Point mutations in a minibinder against a bacterial conserved domain protein

The binder covered a surface of the target, a bacterial conserved domain protein, made up of the start of the chain, a strand running into a loop rich in basic and aromatic residues, and a segment near the C-terminus.

Target sequence: MQLRYPIDLTIEEYNEQKAWEHAELDHCPFHPEGGCDLARHGTYPRKFPEYCLVPRWYCPSAHKTISLLPDFLASRFPEL

The starting design was a helical minibinder of 66 residues with this sequence: SNPYPGVDPRLIRLAVEALRERARVNPSMDVRDAVEDYIRRQGVPASPGEVDDALYIAQHLLAREQ

Predicted starting complex, target first:
């Protein structure tokens, strides 16, 4: 599952500040009231359209990962 | 002739196929889950970042078809 990380940073600021370390997921999207063992599951690199690290969580009950996509990577059109 | 350097063209094709299948079968499924599950079902290895790259490109390609 992919959710948005609402940040107002450039890619350079994101990398310099290591902003993926400050990303938080307060509620599991599969268990909004809690009661699951949602856990941070490290980061992974992506390179298109621009290189960055993406933070992710794992929900054992759903057997699913949740990634928070930084806002500067969100695009609806390929001209980016 | 690869407009997306560093991204495997097979993964782009599979991601496009996955999003088309999702739209027909279960359009409420998360797009990343649909792509990841489809690629895995095809037996093709992909890192989490390769899935993300392919998904992003596939979404743009399908938007251009409109």
């Amino acid at each position: 599952m992919q959710l948005r990380y609402p940040i107002d940073l450039t890619i350079e600021e994101y990398n310099e500040q290591k902003a993926w370390e400050h990303a938080e997921l307060d509620h599991c999207p599969f268990h909004p009231e809690g009661g699951c063992d949602l856990a941070r599951h490290g980061t992974y690199p992506r390179k298109f359209p621009e290189y960055c690290l993406v933070p992710r969580w794992y929900c054992p009950s759903a057997h699913k990962t949740i990634s928070l996509l930084p806002d500067f990577l969100a695009s609806r059109f390929p001209e980016l | 002739s690869n407009p997306y350097p560093g991204v495997d063209p097979r993964l782009i094709r599979l991601a496009v196929e996955a999003l088309r299948e999702r739209a027909r079968v279960n359009p409420s499924m998360d797009v990343r889950d649909a792509v990841e599950d489809y690629i895995r079902r095809q037996g093709v290895p992909a890192s989490p970042g390769e899935v993300d790259d392919a998904l992003y490109i596939a979404q743009h390609l399908l938007a251009r078809e409109q």

Its second helix and the preceding loop lay against target M1, Q2 and K64, while its third helix ran along target Y44 to P49 and reached F77. In each round one mutation was made in the parent, meaning the best design up to that point, and the variant was compared with it. All structures and effects on binding described here were computed, and none was measured in an experiment.

Round 1. D52I, in the third helix, was predicted to be damaging. In the parent, binder D52 rested against target Y44 and R46, forming a hydrogen bond to the tyrosine and a salt bridge to the arginine. The variant could not be placed on the target with confidence. Isoleucine can make neither polar interaction, and its hydrophobic bulk was probably a poor substitute for a carboxylate beside these residues. D52 was kept.

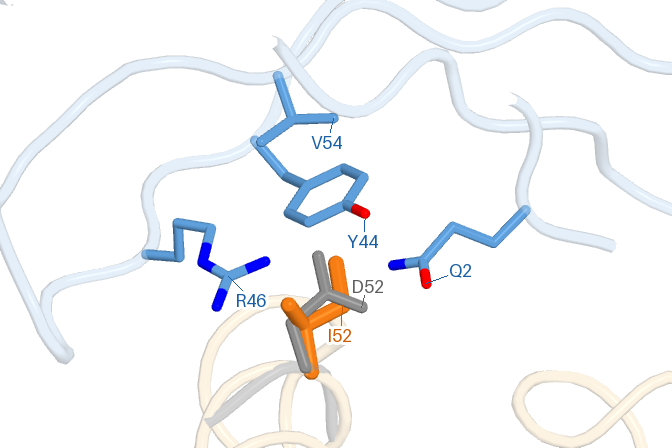
D52I overlaid on the parent's pose, with the old side chain in gray, the new one in orange and target Q2, Y44, R46 and V54 in blue. Each close-up shows one of several predicted models, with close polar atoms joined by dashes; the text goes by what most predictions agree on, which may be fewer bonds.

Round 2. With D33L, in the second helix, predicted affinity fell. Binder D33 had touched target M1, hydrogen-bonded to its backbone and paired with the positive charge of target K64. No reliable binding pose emerged for the variant. Leucine has a similar branched shape but no charge or hydrogen-bonding group, which suggests that polar chemistry was what this position contributed. The parent was unchanged.

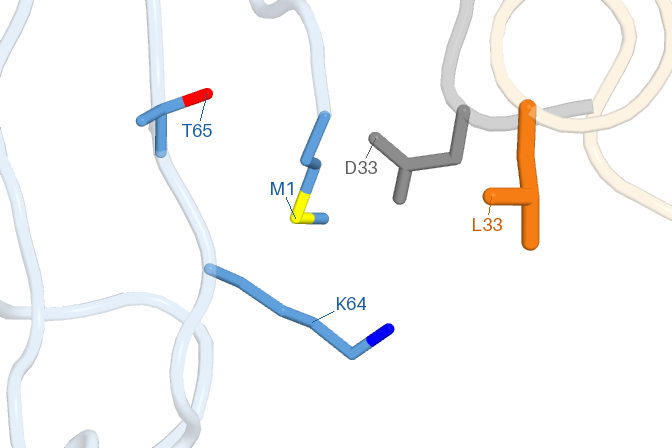
D33L with target M1, K64 and T65.

Round 3. Y56F, in the third helix, improved the modelled interface. The binder's tyrosine had packed against target F48 and P49, and phenylalanine kept those contacts while also reaching target R76 and F77. The mutation removes only a hydroxyl, which had no hydrogen bond to the target. Without it, the ring may have settled more easily among these largely nonpolar neighbours. Y56F was carried forward.

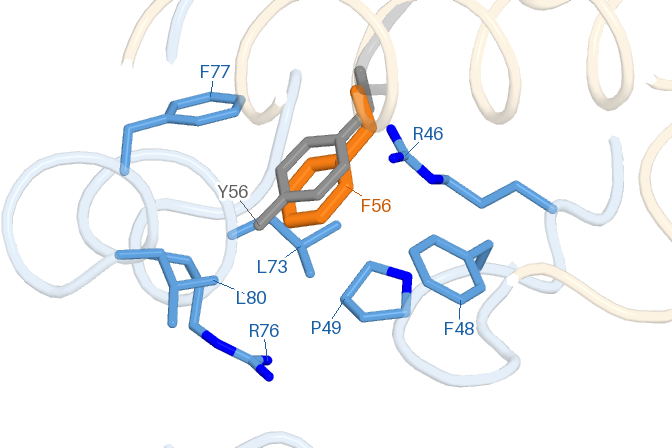
Y56F among target R46, F48, P49, L73, R76, F77 and L80.

Round 4. L55I, one position earlier in the same helix, gave a predicted loss. Binder L55 had only grazed target Q2, and isoleucine made no consistent contact. Elsewhere, binder D52 gained a hydrogen bond to target Q2 and binder Q59 met target S75. However, the salt bridge to target R46 passed from binder D52 to D53, and binder D33 and F56 lost their packing against target M1 and F77, respectively. Isoleucine branches close to the backbone and suits helices less well than leucine, so it may have shifted how this helix sat. The mutation was discarded.

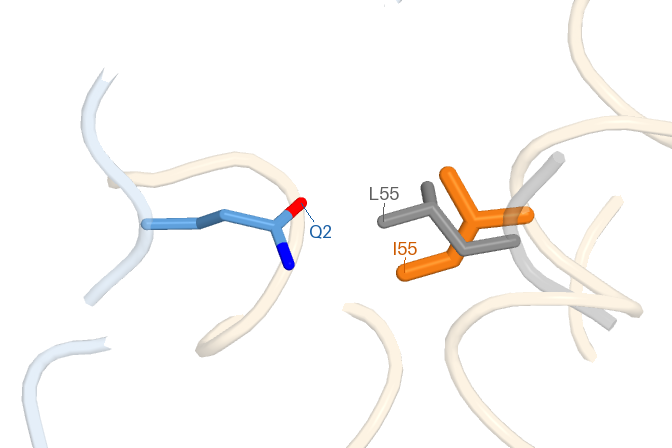
L55I beside target Q2.

Round 5. Predicted affinity rose with R32Y, in the second helix. Both side chains lay against target Q2, and the contact changes appeared elsewhere. Binder P48 reached target R56, binder D52 hydrogen-bonded to target Q2, and binder D53 came against target R46. Packing was lost between binder D33, D53 and F56 and target M1, F48 and F77, respectively. This mixed exchange did not clearly explain the result, although removing a positive charge near a basic surface may have helped. R32Y joined Y56F in the parent.

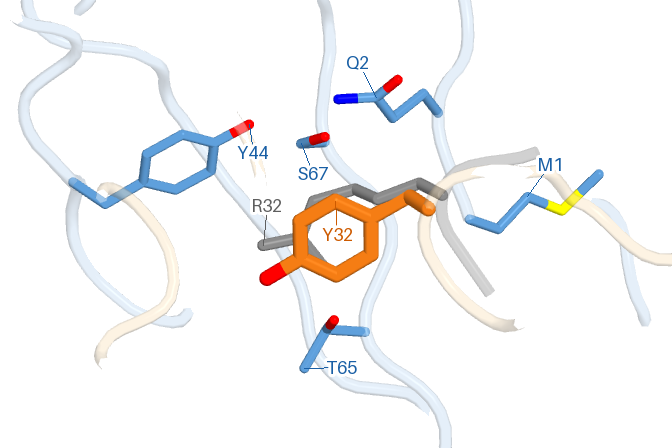
R32Y with target M1, Q2, Y44, T65 and S67.

Round 6. G49N, near the start of the third helix, was predicted to be severely damaging. Binder G49 had made only glancing contact with target Y44, P45 and R46, yet the asparagine variant had no dependable pose. Glycine lacks a side chain and can let a helix approach a strand closely. The likely explanation is that asparagine did not fit in the gap. Glycine stayed.

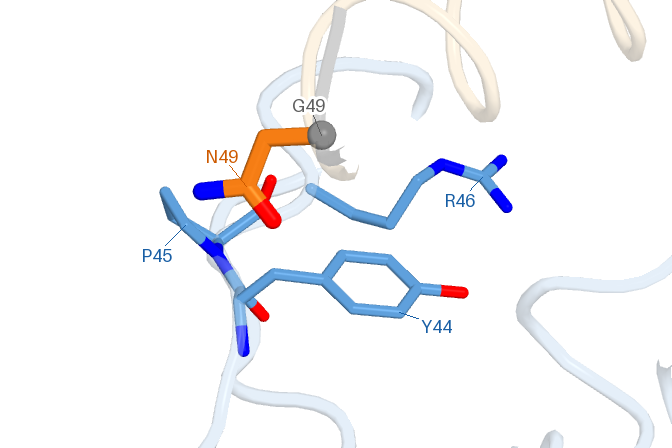
G49N superimposed on the parent's pose, with target Y44, P45 and R46.

Round 7. D30A, in the loop before the second helix, produced a large predicted loss. In the parent, binder D30 sat against target M1 and hydrogen-bonded to the backbone of target Q2. With alanine, the binder's placement became uncertain. A methyl group cannot accept a hydrogen bond, so the mutation probably removed an anchor to the start of the target chain. It was not retained.

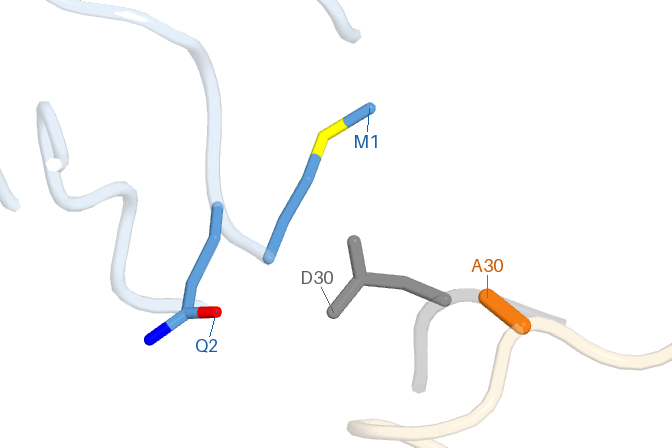
D30A next to target M1 and Q2.

Round 8. The modelled interface deteriorated sharply with P48L, at the start of the third helix. Leucine touched target Y44 and R56 as proline had, and binder D53 even regained packing against target F48. The contacts therefore did not account for the outcome. Proline restricts the backbone and is often favorable in the first turn of a helix, so its rigidity or compact shape may have mattered. P48 remained in the binder.

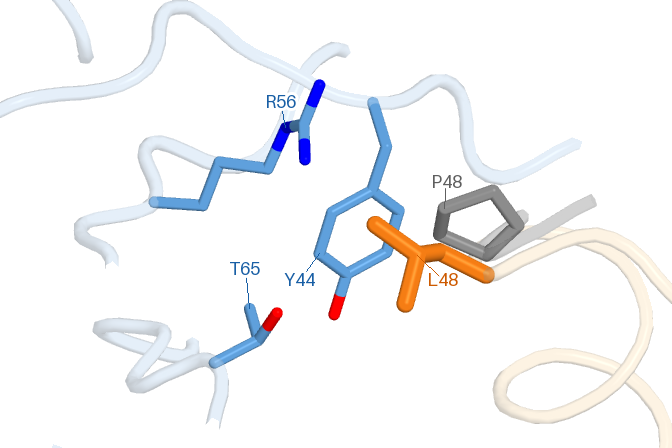
P48L with target Y44, R56 and T65.

Round 9. Q66S, at the binder's C-terminus, was predicted to be tolerated, with essentially no change. Glutamine had only brushed target L80, and the shorter serine had no persistent contact. Exchanging polar residues at the end of the chain apparently mattered little, and the parent was kept.

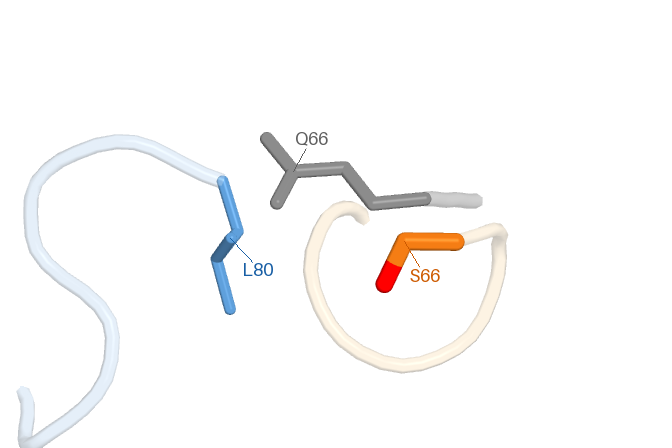
Q66S near target L80.

Round 10. With G49F, predicted affinity fell steeply. Where the binder's glycine had skimmed target Y44, P45 and R46, phenylalanine left no convincing bound arrangement. An aromatic ring could in principle stack on target Y44, but this one fared like the polar asparagine. That pointed to a lack of room more than to polarity, and the variant was dropped.

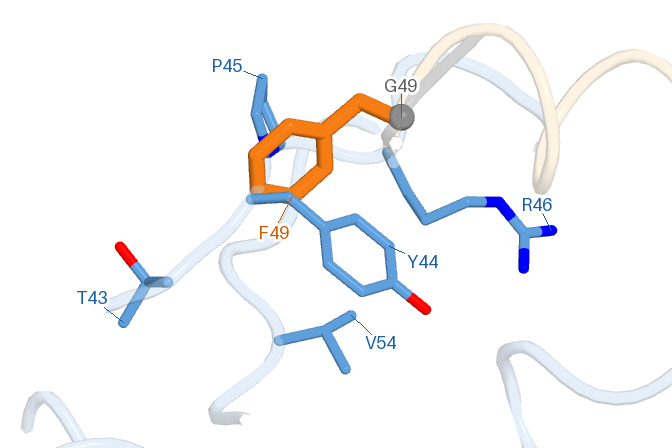
G49F overlaid on the parent's pose, with target T43, Y44, P45, R46 and V54.

Round 11. D53M, in the third helix, was predicted to be highly damaging. Binder D53 had nestled against target R46 and K47, with a salt bridge to the arginine and hydrogen bonds to the backbone of target K47 and F48. The methionine variant could not be positioned reliably. A short carboxylate is well suited to accepting bonds from successive backbone amides beside a positive charge, and the longer, neutral methionine presumably could not fill that role. D53 was retained.

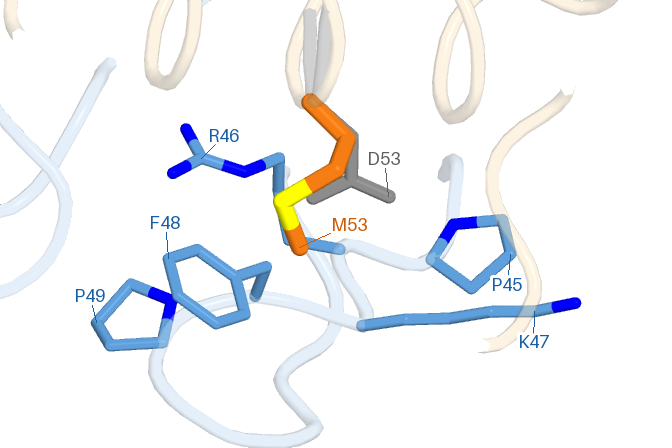
D53M superimposed on the parent's pose, with target P45, R46, K47, F48 and P49.

Round 12. V25N, in the first helix, left predicted affinity about where it was. Neither residue made lasting contact with the target, which probably explains why a change from hydrophobic to polar was neutral. The mutation was not carried forward.

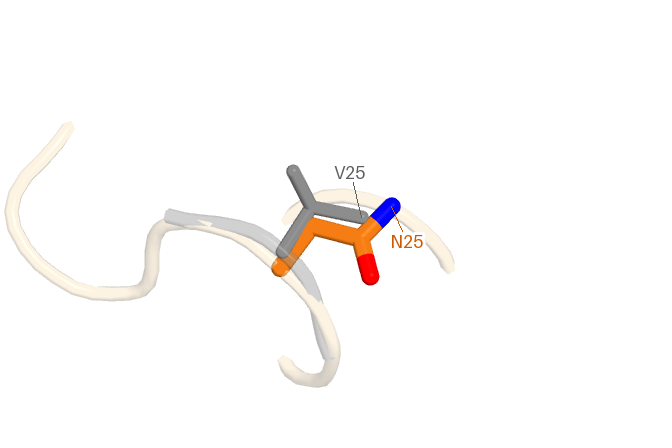
V25N, with no target residue close enough to be drawn.

Round 13. D30N resulted in a predicted loss. Asparagine preserved both the contact with target M1 and the hydrogen bond to the backbone of target Q2. Nearby, binder D33 regained packing against target M1 but lost its salt bridge to target K64, and binder P48 parted from target R56. The predicted penalty was milder than with alanine. Together, these variants suggested that hydrogen bonding supplied part of the value of binder D30 and that its negative charge also contributed. Aspartate stayed.

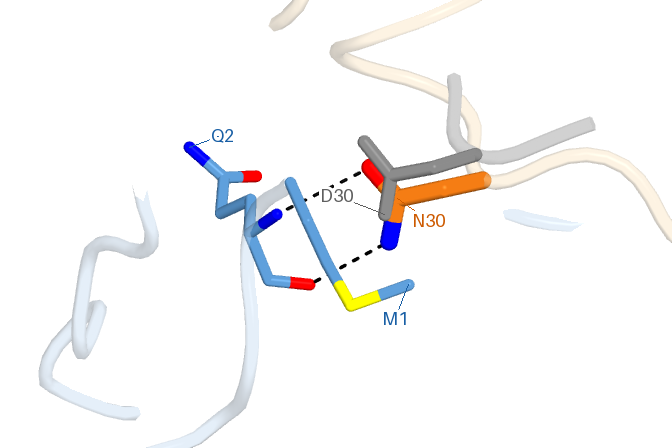
D30N next to target M1 and Q2.

Round 14. G49V caused the modelled interface to deteriorate greatly. The glycine's light contact with target Y44, P45 and R46 again gave way to an uncertain pose. Even the fairly compact valine behaved like asparagine and phenylalanine, strengthening the inference that this part of the binder lay too close to the strand for such side chains. The parent was unchanged.

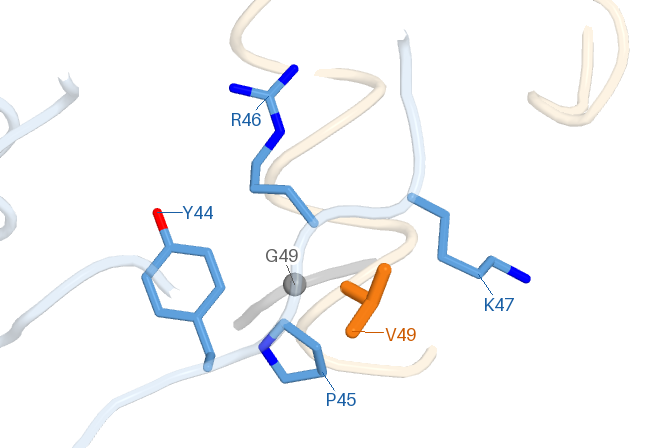
G49V with target Y44, P45, R46 and K47.

Round 15. V31G, at the start of the second helix, was predicted to be advantageous. Neither valine nor glycine engaged the target steadily, but binder R22 gained a hydrogen bond to the backbone of target E79, and binder D33 again packed against target M1. The effect thus appeared indirect. Removing the valine side chain may have let the binder's helices adjust against the target, although the contacts did not establish a mechanism. V31G was added to the parent alongside R32Y and Y56F.

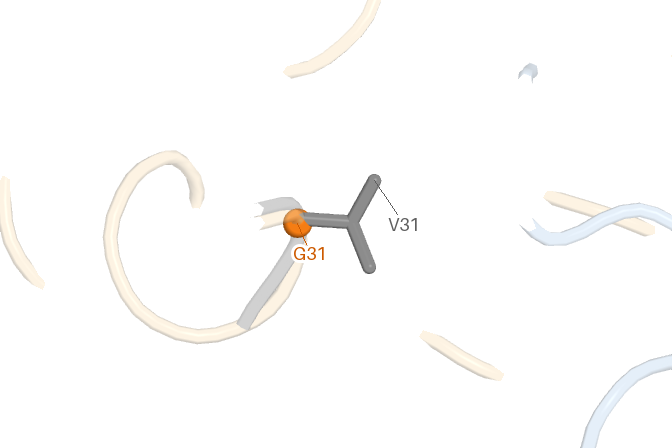
V31G, with no target residue near enough to be shown.

Round 16. Y4F, in the binder's N-terminal loop, brought a large predicted loss. Tyrosine had rested on target F48, and phenylalanine kept that contact while adding target F77 and L80. At the same time, binder L19 lost contact with target L80, binder R22 lost its hydrogen bond to target E79, and binder D33 no longer packed against target M1. The more hydrophobic ring may have drawn the target's C-terminal segment away from the first helix. The hydroxyl had no hydrogen bond to the target, so its own role remained unclear. Tyrosine was kept.

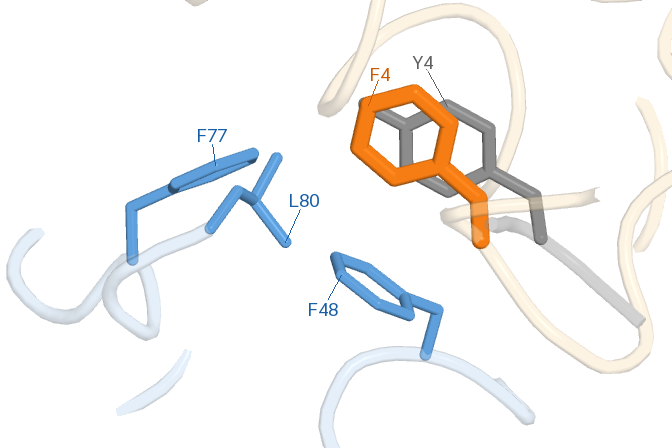
Y4F with target F48, F77 and L80.

The best design overall carried V31G, R32Y and Y56F. It showed a large predicted gain over the starting design, and its interface was modelled with confidence.

Final sequence: SNPYPGVDPRLIRLAVEALRERARVNPSMDGYDAVEDYIRRQGVPASPGEVDDALFIAQHLLAREQ

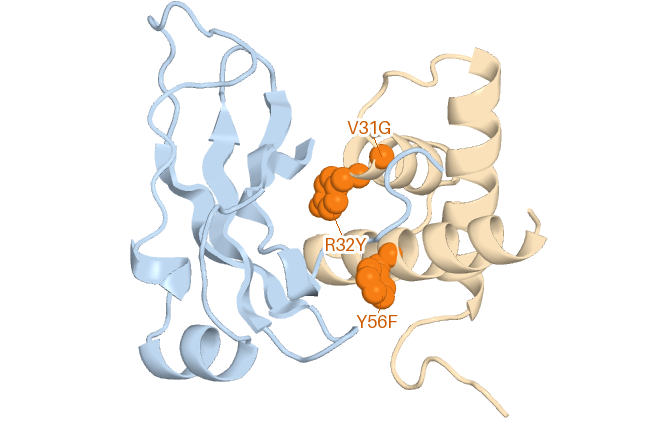
The whole final complex, with the target in pale blue, the binder in pale orange and the side chains that differ from the starting design as orange spheres.

Against this target, the predictions favored short acidic side chains facing basic residues and exposed backbone. Binder D52 and D53 both paired with target R46, with the former also hydrogen-bonding to target Q2 and Y44 and the latter to the backbone of target K47 and F48. Binder D30 and D33 held the start of the target chain, and D33 also paired with target K64. The nonpolar replacement tried at each of these positions lowered predicted affinity, as did the neutral amide at position 30.

Around these anchors, the predictions favored aromatic packing specific to each site: binder F56 against the patch around target F48 and P49, binder Y32 against target Q2, and binder Y4 against target F48. Removing a ring hydroxyl was a predicted gain at position 56 and a large predicted loss at position 4. Binder L19, R22, Q59, H60, L62 and A63 covered the target's C-terminal segment in the final model, though none was tested by mutation.

The predictions also favored proline at binder position 48 and glycine at 49, where the third helix met the target strand, together with glycine at 31 and leucine over isoleucine at 55. Positions 25 and 66 tolerated the polar substitutions tried. On this computed evidence, a design should avoid adding bulk at position 49, neutralizing the interface aspartates, or replacing P48 or Y4 merely to gain hydrophobic contact.